# Designing a minibinder for a bacterial SCP2 domain-containing protein

Target, a bacterial SCP2 domain-containing protein: MRVAVFPSDEWLRIYRDRINGSHEYREAALQWEGGIAFVFEAEPNKGVPDDLWAWMDLWHGECRDAHMIEPDGGAAAPYVIRAPYTRWKDVLHGDLDPVKGMMQGKLKLQGDLPTIIRYVRAANELVHLTMTVPTEFLDEAYAR

Starting binder: MKELAKLVKKDKKAVKHLILDKRLASEVILDVIEAYFNGDDDAAGVTEEEVLKLKKLYKAYKKENKKLKKALKAAQ

Modelled complex:
């Protein structure tokens, strides 16, 4: 079983494959138009000394591209979602609903929140699919 | 012209998915609103202005869902 570090290019490649293999995501996100930039905000004591940026090109029920990008490389994306690295771990563990988190200010959204709220079923499937990726968290590698 | 009736006639599955999406969105919105009024720690960062916007969105989704359900019933 191959394990990938979250976040990384390899982790995103596997995640993209999971998304594109999901009939449930395809149905829930069929009308979704807009790539998302994810910002894992720096936590130096967790091995994240600077912000890390990821891009996911989500379009009509598919993930057309997914990879790490340079800092600020996604600032003009239709959706930019920012939070500290450890809060993203909470999302991947199912401890923080990302749509609720955006309403609560726990995830900082640049983009149209009402549109994201309409796609909560797709968001739920995306979280489900993260749990299918064999994952080593960056801070756990750092603590070793 | 009845655009909703055309959609139901063309693709009932799509209408059922729209109903599900709006119901789930409404449930998440209501959870946040209820947490705010209950004083839950999860809602500590939510402002009164944000709650008012969420209430408006909740009402809109419930109204739209009633229309979708009525159209789906009429087509059966």
């Amino acid at each position: 079983m191959r394990v990938a570090v979250f976040p990384s290019d390899e982790w995103l490649r596997i995640y993209r494959d999971r998304i594109n293999g999901s009939h449930e995501y395809r149905e829930a996100a069929l009308q979704w138009e807009g790539g998302i930039a994810f910002v894992f905000e720096a936590e130096p004591n967790k091995g994240v000394p600077d912000d890390l940026w990821a891009w996911m090109d989500l379009w009509h029920g598919e993930c057309r591209d997914a990879h790490m990008i340079e800092p600020d490389g996604g600032a003009a994306a239709p959706y930019v979602i920012r939070a500290p690295y450890t809060r993203w771990k909470d999302v991947l563990h199912g401890d923080l609903d990302p749509v609720k988190g955006m309403m609560q200010g726990k995830l900082k959204l640049q983009g149209d929140l009402p549109t994201i709220i309409r796609y909560v079923r797709a968001a739920n499937e995306l979280v489900h699919l993260t749990m299918t990726v064999p994952t080593e968290f960056l801070d756990e590698a750092y603590a070793r | 012209m009845k655009e909703l009736a055309k959609l139901v006639k063309k693709d009932k599955k799509a209408v059922k998915h729209l109903i599900l999406d709006k119901r789930l969105a409404s449930e998440v919105i209501l959870d946040v609103i209820e947490a705010y009024f209950n004083g839950d720690d999860d809602a500590a960062g939510v402002t009164e202005e944000e709650v008012l916007k969420l209430k408006k969105l909740y009402k809109a989704y419930k109204k739209e869902n009633k229309k979708l359900k009525k159209a789906l019933k009429a087509a059966q």

All structures and binding effects described here are computed predictions, not experimental measurements.

1. What does L20E+L24E+A25W do to the binder's second helix? Result: Predicted binding is much weaker. Originally, binder Leu20 and Leu24 lie against target Arg121, and Ala25 against target Ile117. The mutant cannot be placed reliably. Glutamates might seem suited to arginine, but they sacrifice nonpolar surface, and tryptophan may not fit.

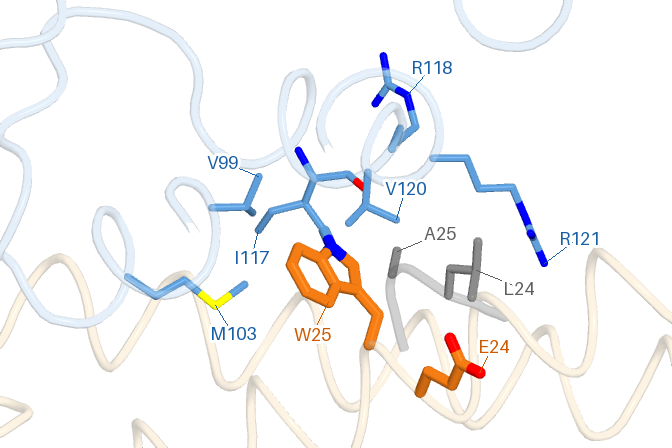
A25W and L24E near target Ile117 and Arg121, with old side chains gray, new ones orange and target residues blue. Each close-up shows one of several predicted models, with close polar atoms joined by dashes; some don't hold up in repeat predictions, and the text doesn't count them.

2. How does H17G+L57K, spanning the second and third helices, fare? Result: The modelled interface improves, making this the running best. Binder His17 rested on target Glu27, whereas glycine only grazes target Arg121. Lys57 gives up leucine's contacts with target Pro114 and Ile117. Meanwhile, binder Leu24 and Val28 gain target Val120, which may compensate.

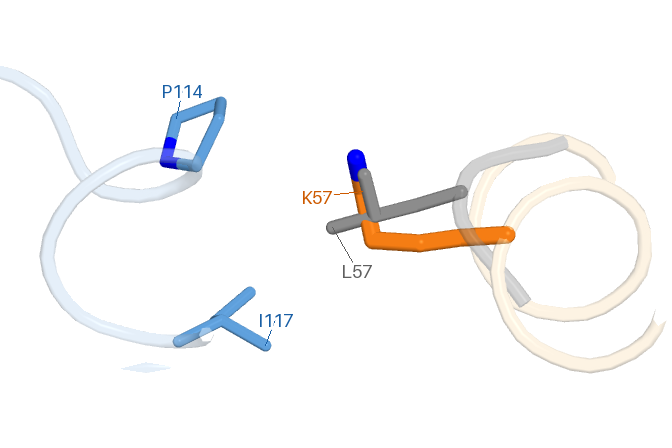
L57K beside target Pro114 and Ile117.

3. What about K22Y+E50D, at two helical positions without steady target contacts? Result: The calculation disfavors it. Binder Tyr22 now leans on target Arg118, Asp50 finds no partner, and other contacts appear elsewhere. These additions do not explain the setback.

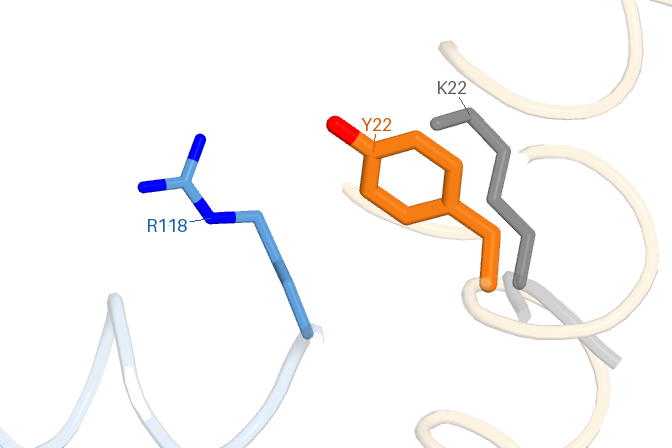
K22Y beside target Arg118.

4. What if a second-helix leucine joins that pair, as A14L+K22Y+E50D? Result: Predicted binding is again weaker than for the running best. Binder Leu14 only brushes target Gln31, and Tyr22 again meets target Arg118. Binder Asp31 loses target Lys100, though the contacts offer no clear cause.

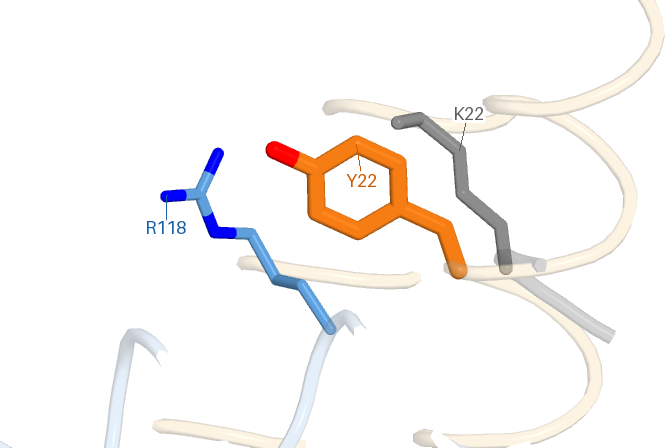
K22Y in this mutant, with target Arg118.

5. How does the binder respond to G17T+V28D+Y61R? Result: The modelled interface deteriorates sharply. In the running best, Gly17 skims target Arg121, Val28 sits against target Lys100 and Val120, and Tyr61 meets target Ile117. No dependable arrangement emerges for the mutant, plausibly because charges replace two side chains covering nonpolar surface.

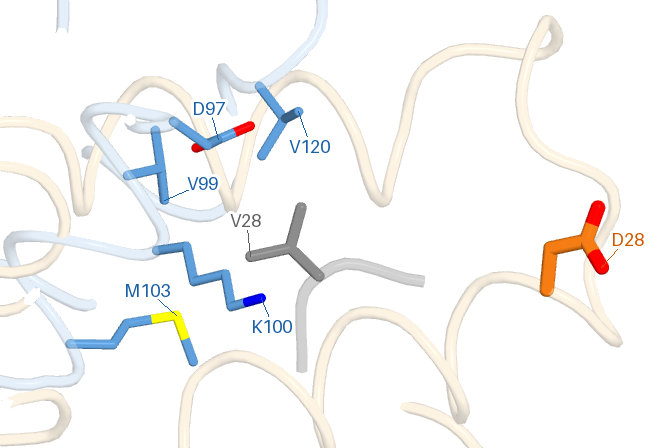
V28D overlaid on the earlier pose, near target Asp97, Lys100 and Val120.

6. What follows from D31E+Y61K? Result: The pair is predicted to diminish binding greatly. Binder Asp31 had touched target Lys100, and the mutant's placement is uncertain. Glutamate preserves the charge, so losing the third helix's Tyr61 ring beside target Ile117 is a tempting explanation, but neither edit is tested alone.

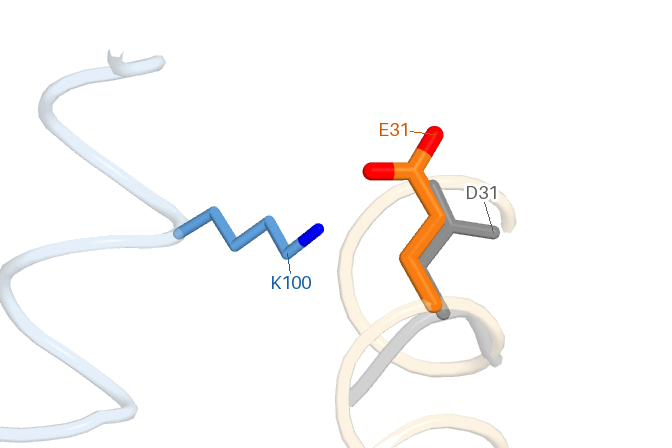
D31E next to target Lys100.

7. Where does L24M+V32P+K57R lead? Result: It is strongly disfavored by the calculation. Binder Leu24 had contacted target Val120 and Arg121, and Val32 target Met103 and Gln104, while Lys57 had no steady partner. The mutant finds no convincing fit. Proline lacks the backbone hydrogen that helices rely on and may distort the second helix.

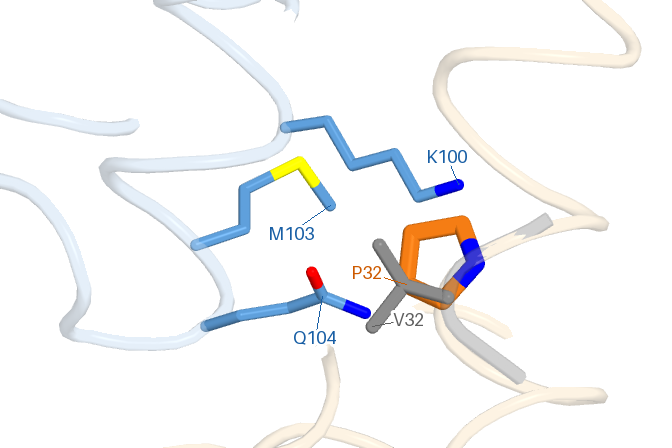
V32P overlaid on the earlier pose, with target Lys100, Met103 and Gln104.

8. What is the effect of A25Y+D31E in the second helix? Result: Predicted binding is far weaker. Binder Ala25 had nestled against target Ile117 and Asp31 against target Lys100, but the new contacts cannot be assigned. Like tryptophan earlier, tyrosine may overfill alanine's space, although D31E could also contribute.

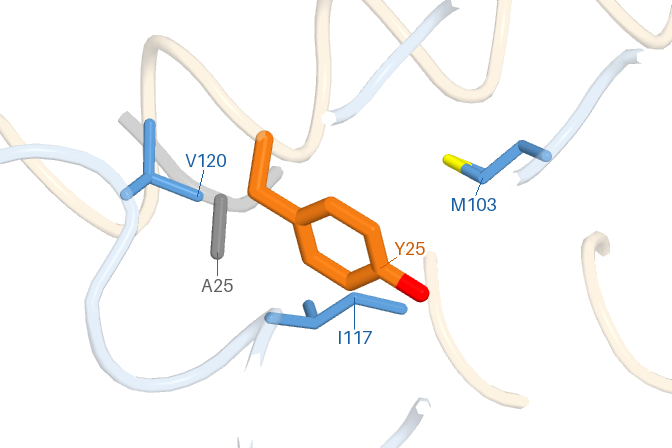
A25Y among target Met103, Ile117 and Val120.

9. How do the larger side chains of L20Y+V28L perform? Result: The modelled interface deteriorates markedly. Binder Tyr20 retains leucine's contact with target Arg121. Leu28 keeps target Lys100 and Val120 and also reaches target Asp97 and Val99. Crowding is possible, but the contacts alone do not account for the loss.

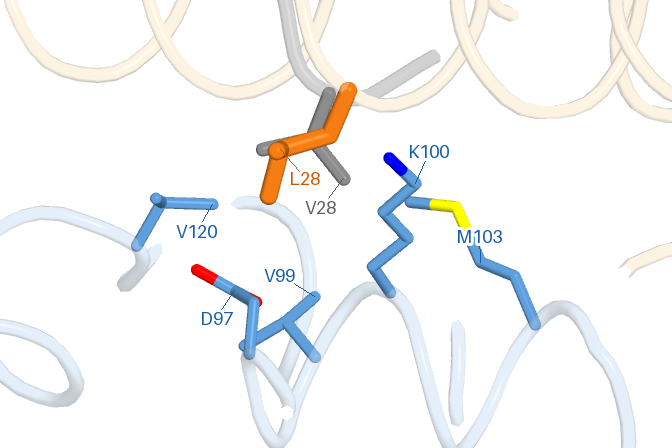
V28L with target Asp97, Val99, Lys100 and Val120.

10. What happens with K22Y+V32A+E50D? Result: This mutant is favored by the calculation and becomes the running best. Binder Val32 had pressed against target Met103 and Gln104, while alanine scarcely reaches Met103. The binder shifts, with Val28 now on target Met103 and Ile117, Asp50 on target Leu113, Tyr22 on target Arg118, and Asp42 hydrogen-bonded to target Gln104. Only V32A separates this from mutant 3, so it makes the difference in this background, perhaps by leaving room to reseat the helix.

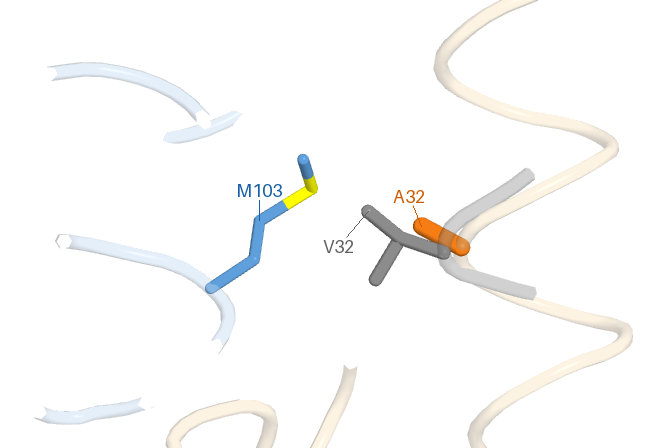
V32A near target Met103, with the old binder overlaid on the new pose.

11. What does Y22H+Y61R do to this arrangement? Result: Predicted binding is much weaker. Both binder tyrosines had lain against target Arg118, and Tyr61 also hydrogen-bonded to the backbone of target Pro114. The mutant has no trustworthy placement. Histidine offers a smaller ring, and the new arginine may repel the target's.

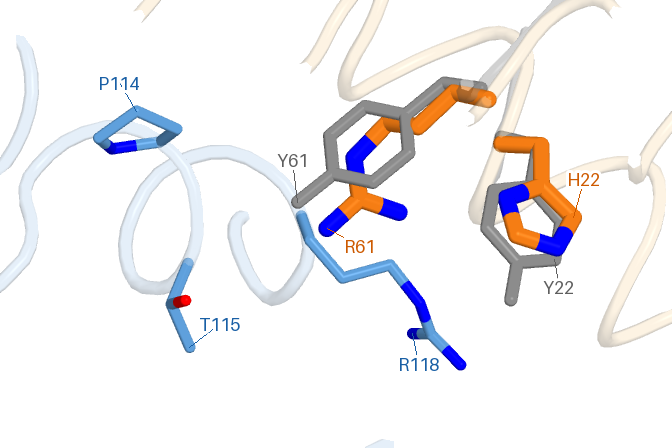
Y61R and Y22H overlaid on the earlier pose, near target Pro114 and Arg118.

12. How does the binder's loop take D42F+V46A? Result: The calculation heavily disfavors the pair. Phenylalanine cannot reproduce the hydrogen bond from binder Asp42 to target Gln104, and alanine offers target Met103 less surface than Val46 did. Either loss could matter, as the mutant's bound position is unresolved.

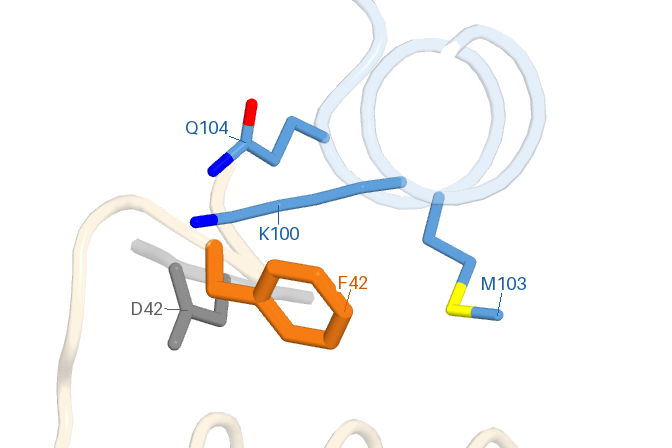
D42F near target Lys100, Met103 and Gln104.

13. What comes of G17L+L24S+L54V? Result: These edits are predicted to diminish binding severely. Binder Gly17 had been close to target Arg121, Leu24 against target Val120, and Leu54 against target Pro114. Without a reliable mutant complex, added bulk at 17 and reduced nonpolar contact at 24 and 54 all remain possible causes.

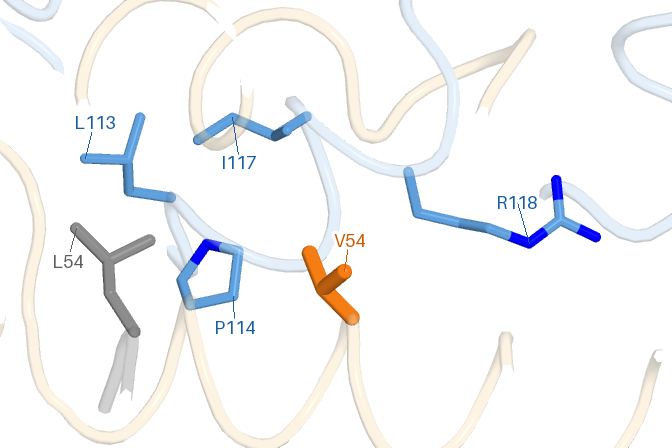
L54V overlaid on the earlier pose, near target Leu113, Pro114 and Ile117.

14. How does A32V+G45E+Y61H compare with the running best? Result: Predicted binding is weaker. The binder shifts, and its restored Val32 regains target Met103 and Gln104. In the loop, Glu45 forms a salt bridge with target Lys108, but binder positions 44 and 45 lose their backbone hydrogen bonds to target Met103. His61 also lacks tyrosine's bond to target Pro114. The new charge pair apparently cannot make up for this.

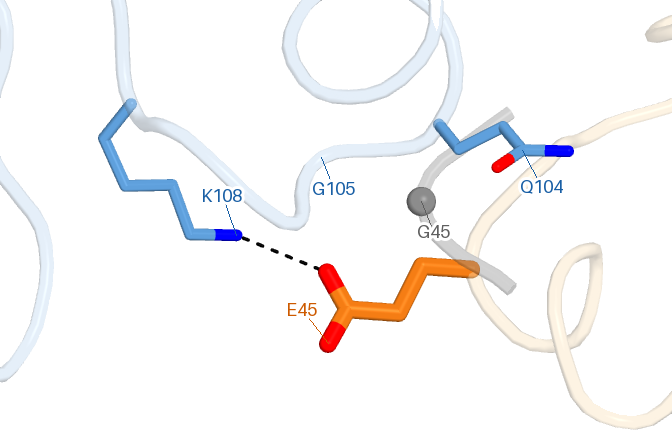
G45E near target Gln104, Gly105 and Lys108, with the old binder overlaid on the new pose.

15. What does A14L+A44K bring? Result: It is predicted to boost binding and becomes the running best. Binder Leu14 reaches target Leu30, a nonpolar pairing that alanine did not make and that mutant 4 lacked. In the loop, Lys44 keeps alanine's backbone hydrogen bond to target Met103. The leucine contact is a plausible reason, though the edits are not separated.

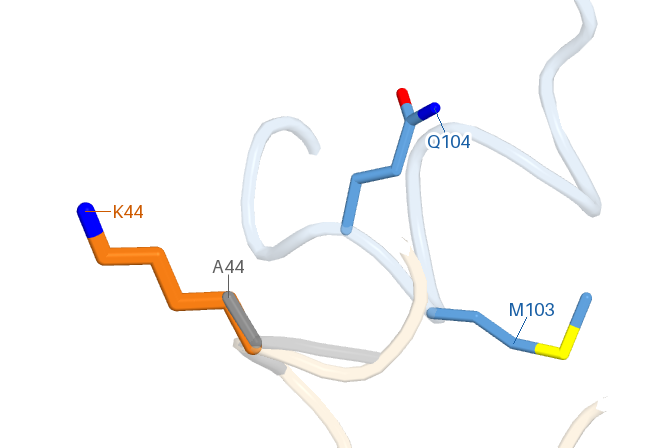
A44K beside target Met103 and Gln104.

16. What about the neighboring edits D21L+Y22H? Result: The modelled interface deteriorates badly. Binder Asp21 had formed salt bridges with target Arg118 and Arg121, with Tyr22 resting on the former. The mutant cannot be positioned with confidence, probably in part because leucine leaves those arginines without their acidic partner.

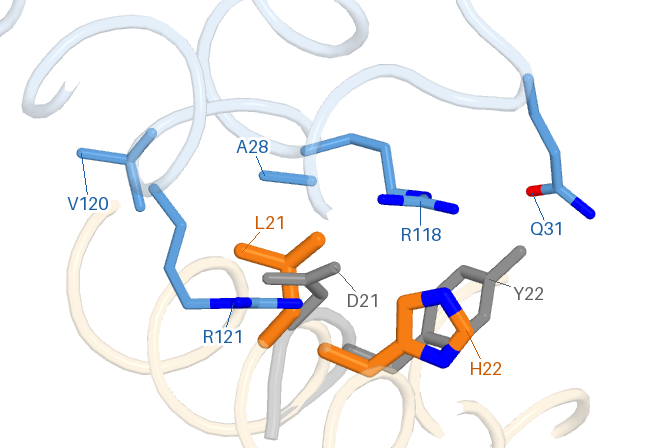
D21L and Y22H overlaid on the earlier pose, near target Arg118 and Arg121.

17. How does L18K+G45A+L54F play out? Result: Predicted binding is far weaker. Binder Lys18 keeps only a glancing contact with target Gln31, Ala45 loses glycine's backbone bond to target Met103, and Phe54 meets that methionine instead of target Pro114. As the binder shifts, Leu14 leaves target Leu30 and Asp21 loses its bridge to target Arg118, suggesting that the disruption spreads beyond the edits.

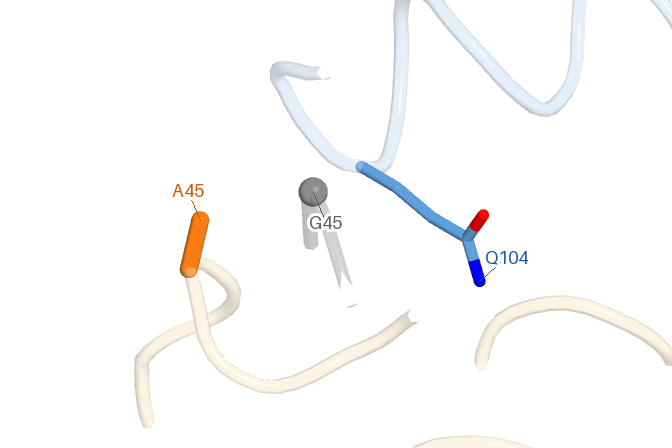
G45A near target Gln104, with the old binder overlaid on the new pose.

18. What does K44D+Y61R change? Result: The mutant is strongly disfavored by the calculation. Binder Lys44 had bonded to target Met103 through its backbone, which aspartate could in principle preserve. Arginine, however, replaces the tyrosine that engaged target Pro114 and Arg118. That seems the likelier cause, though no credible complex emerges to support it.

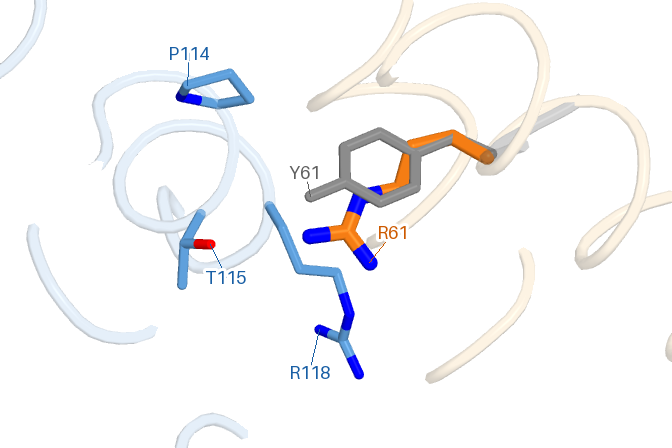
Y61R overlaid on the earlier pose, with target Pro114, Thr115 and Arg118.

The overall best is mutant 15, which carries A14L+H17G+K22Y+V32A+A44K+E50D+L57K. Its predicted binding is much stronger than the starting binder's, and its interface is modelled with confidence.

Final binder: MKELAKLVKKDKKLVKGLILDYRLASEVILDAIEAYFNGDDDAKGVTEEDVLKLKKKYKAYKKENKKLKKALKAAQ

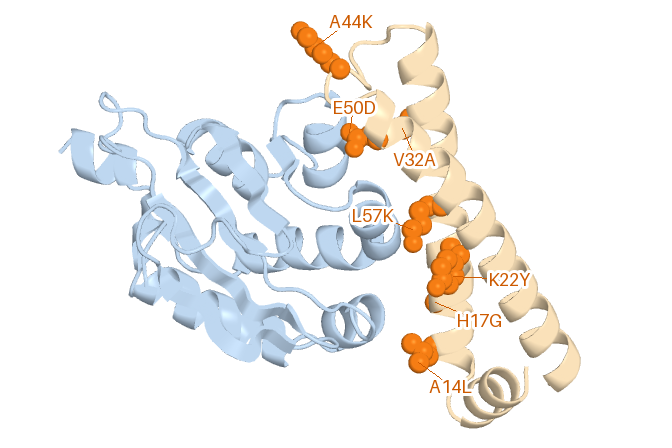
The final complex, with the target pale blue, the binder pale orange and side chains that differ from the start as orange spheres.

Against this target, the predictions favor a nonpolar face of modestly sized side chains. Binder Leu24, Ala25, Val28 and Ile29 cover target Met103, Ile117 and Val120, with alanine preferred to valine at binder position 32. Binder Leu14 and Leu54 extend the coverage to target Leu30 and Pro114.

Around target Arg118 and Arg121, they favor an acid at binder position 21, leucine at 20, glycine at 17, and tyrosines at 22 and 61, the latter also bonding to the target backbone. In the binder's loop, they favor Asp42 for target Gln104, and Val46 plus backbone hydrogen bonds from Lys44 and Gly45 for target Met103.

The calculation disfavors mutants that enlarge binder Ala25 or Gly45, put charge or extra bulk at 28, introduce proline at 32, or replace Asp21, Leu24, Leu54 or Tyr61. Those edits always come with others, so each warning is an inference.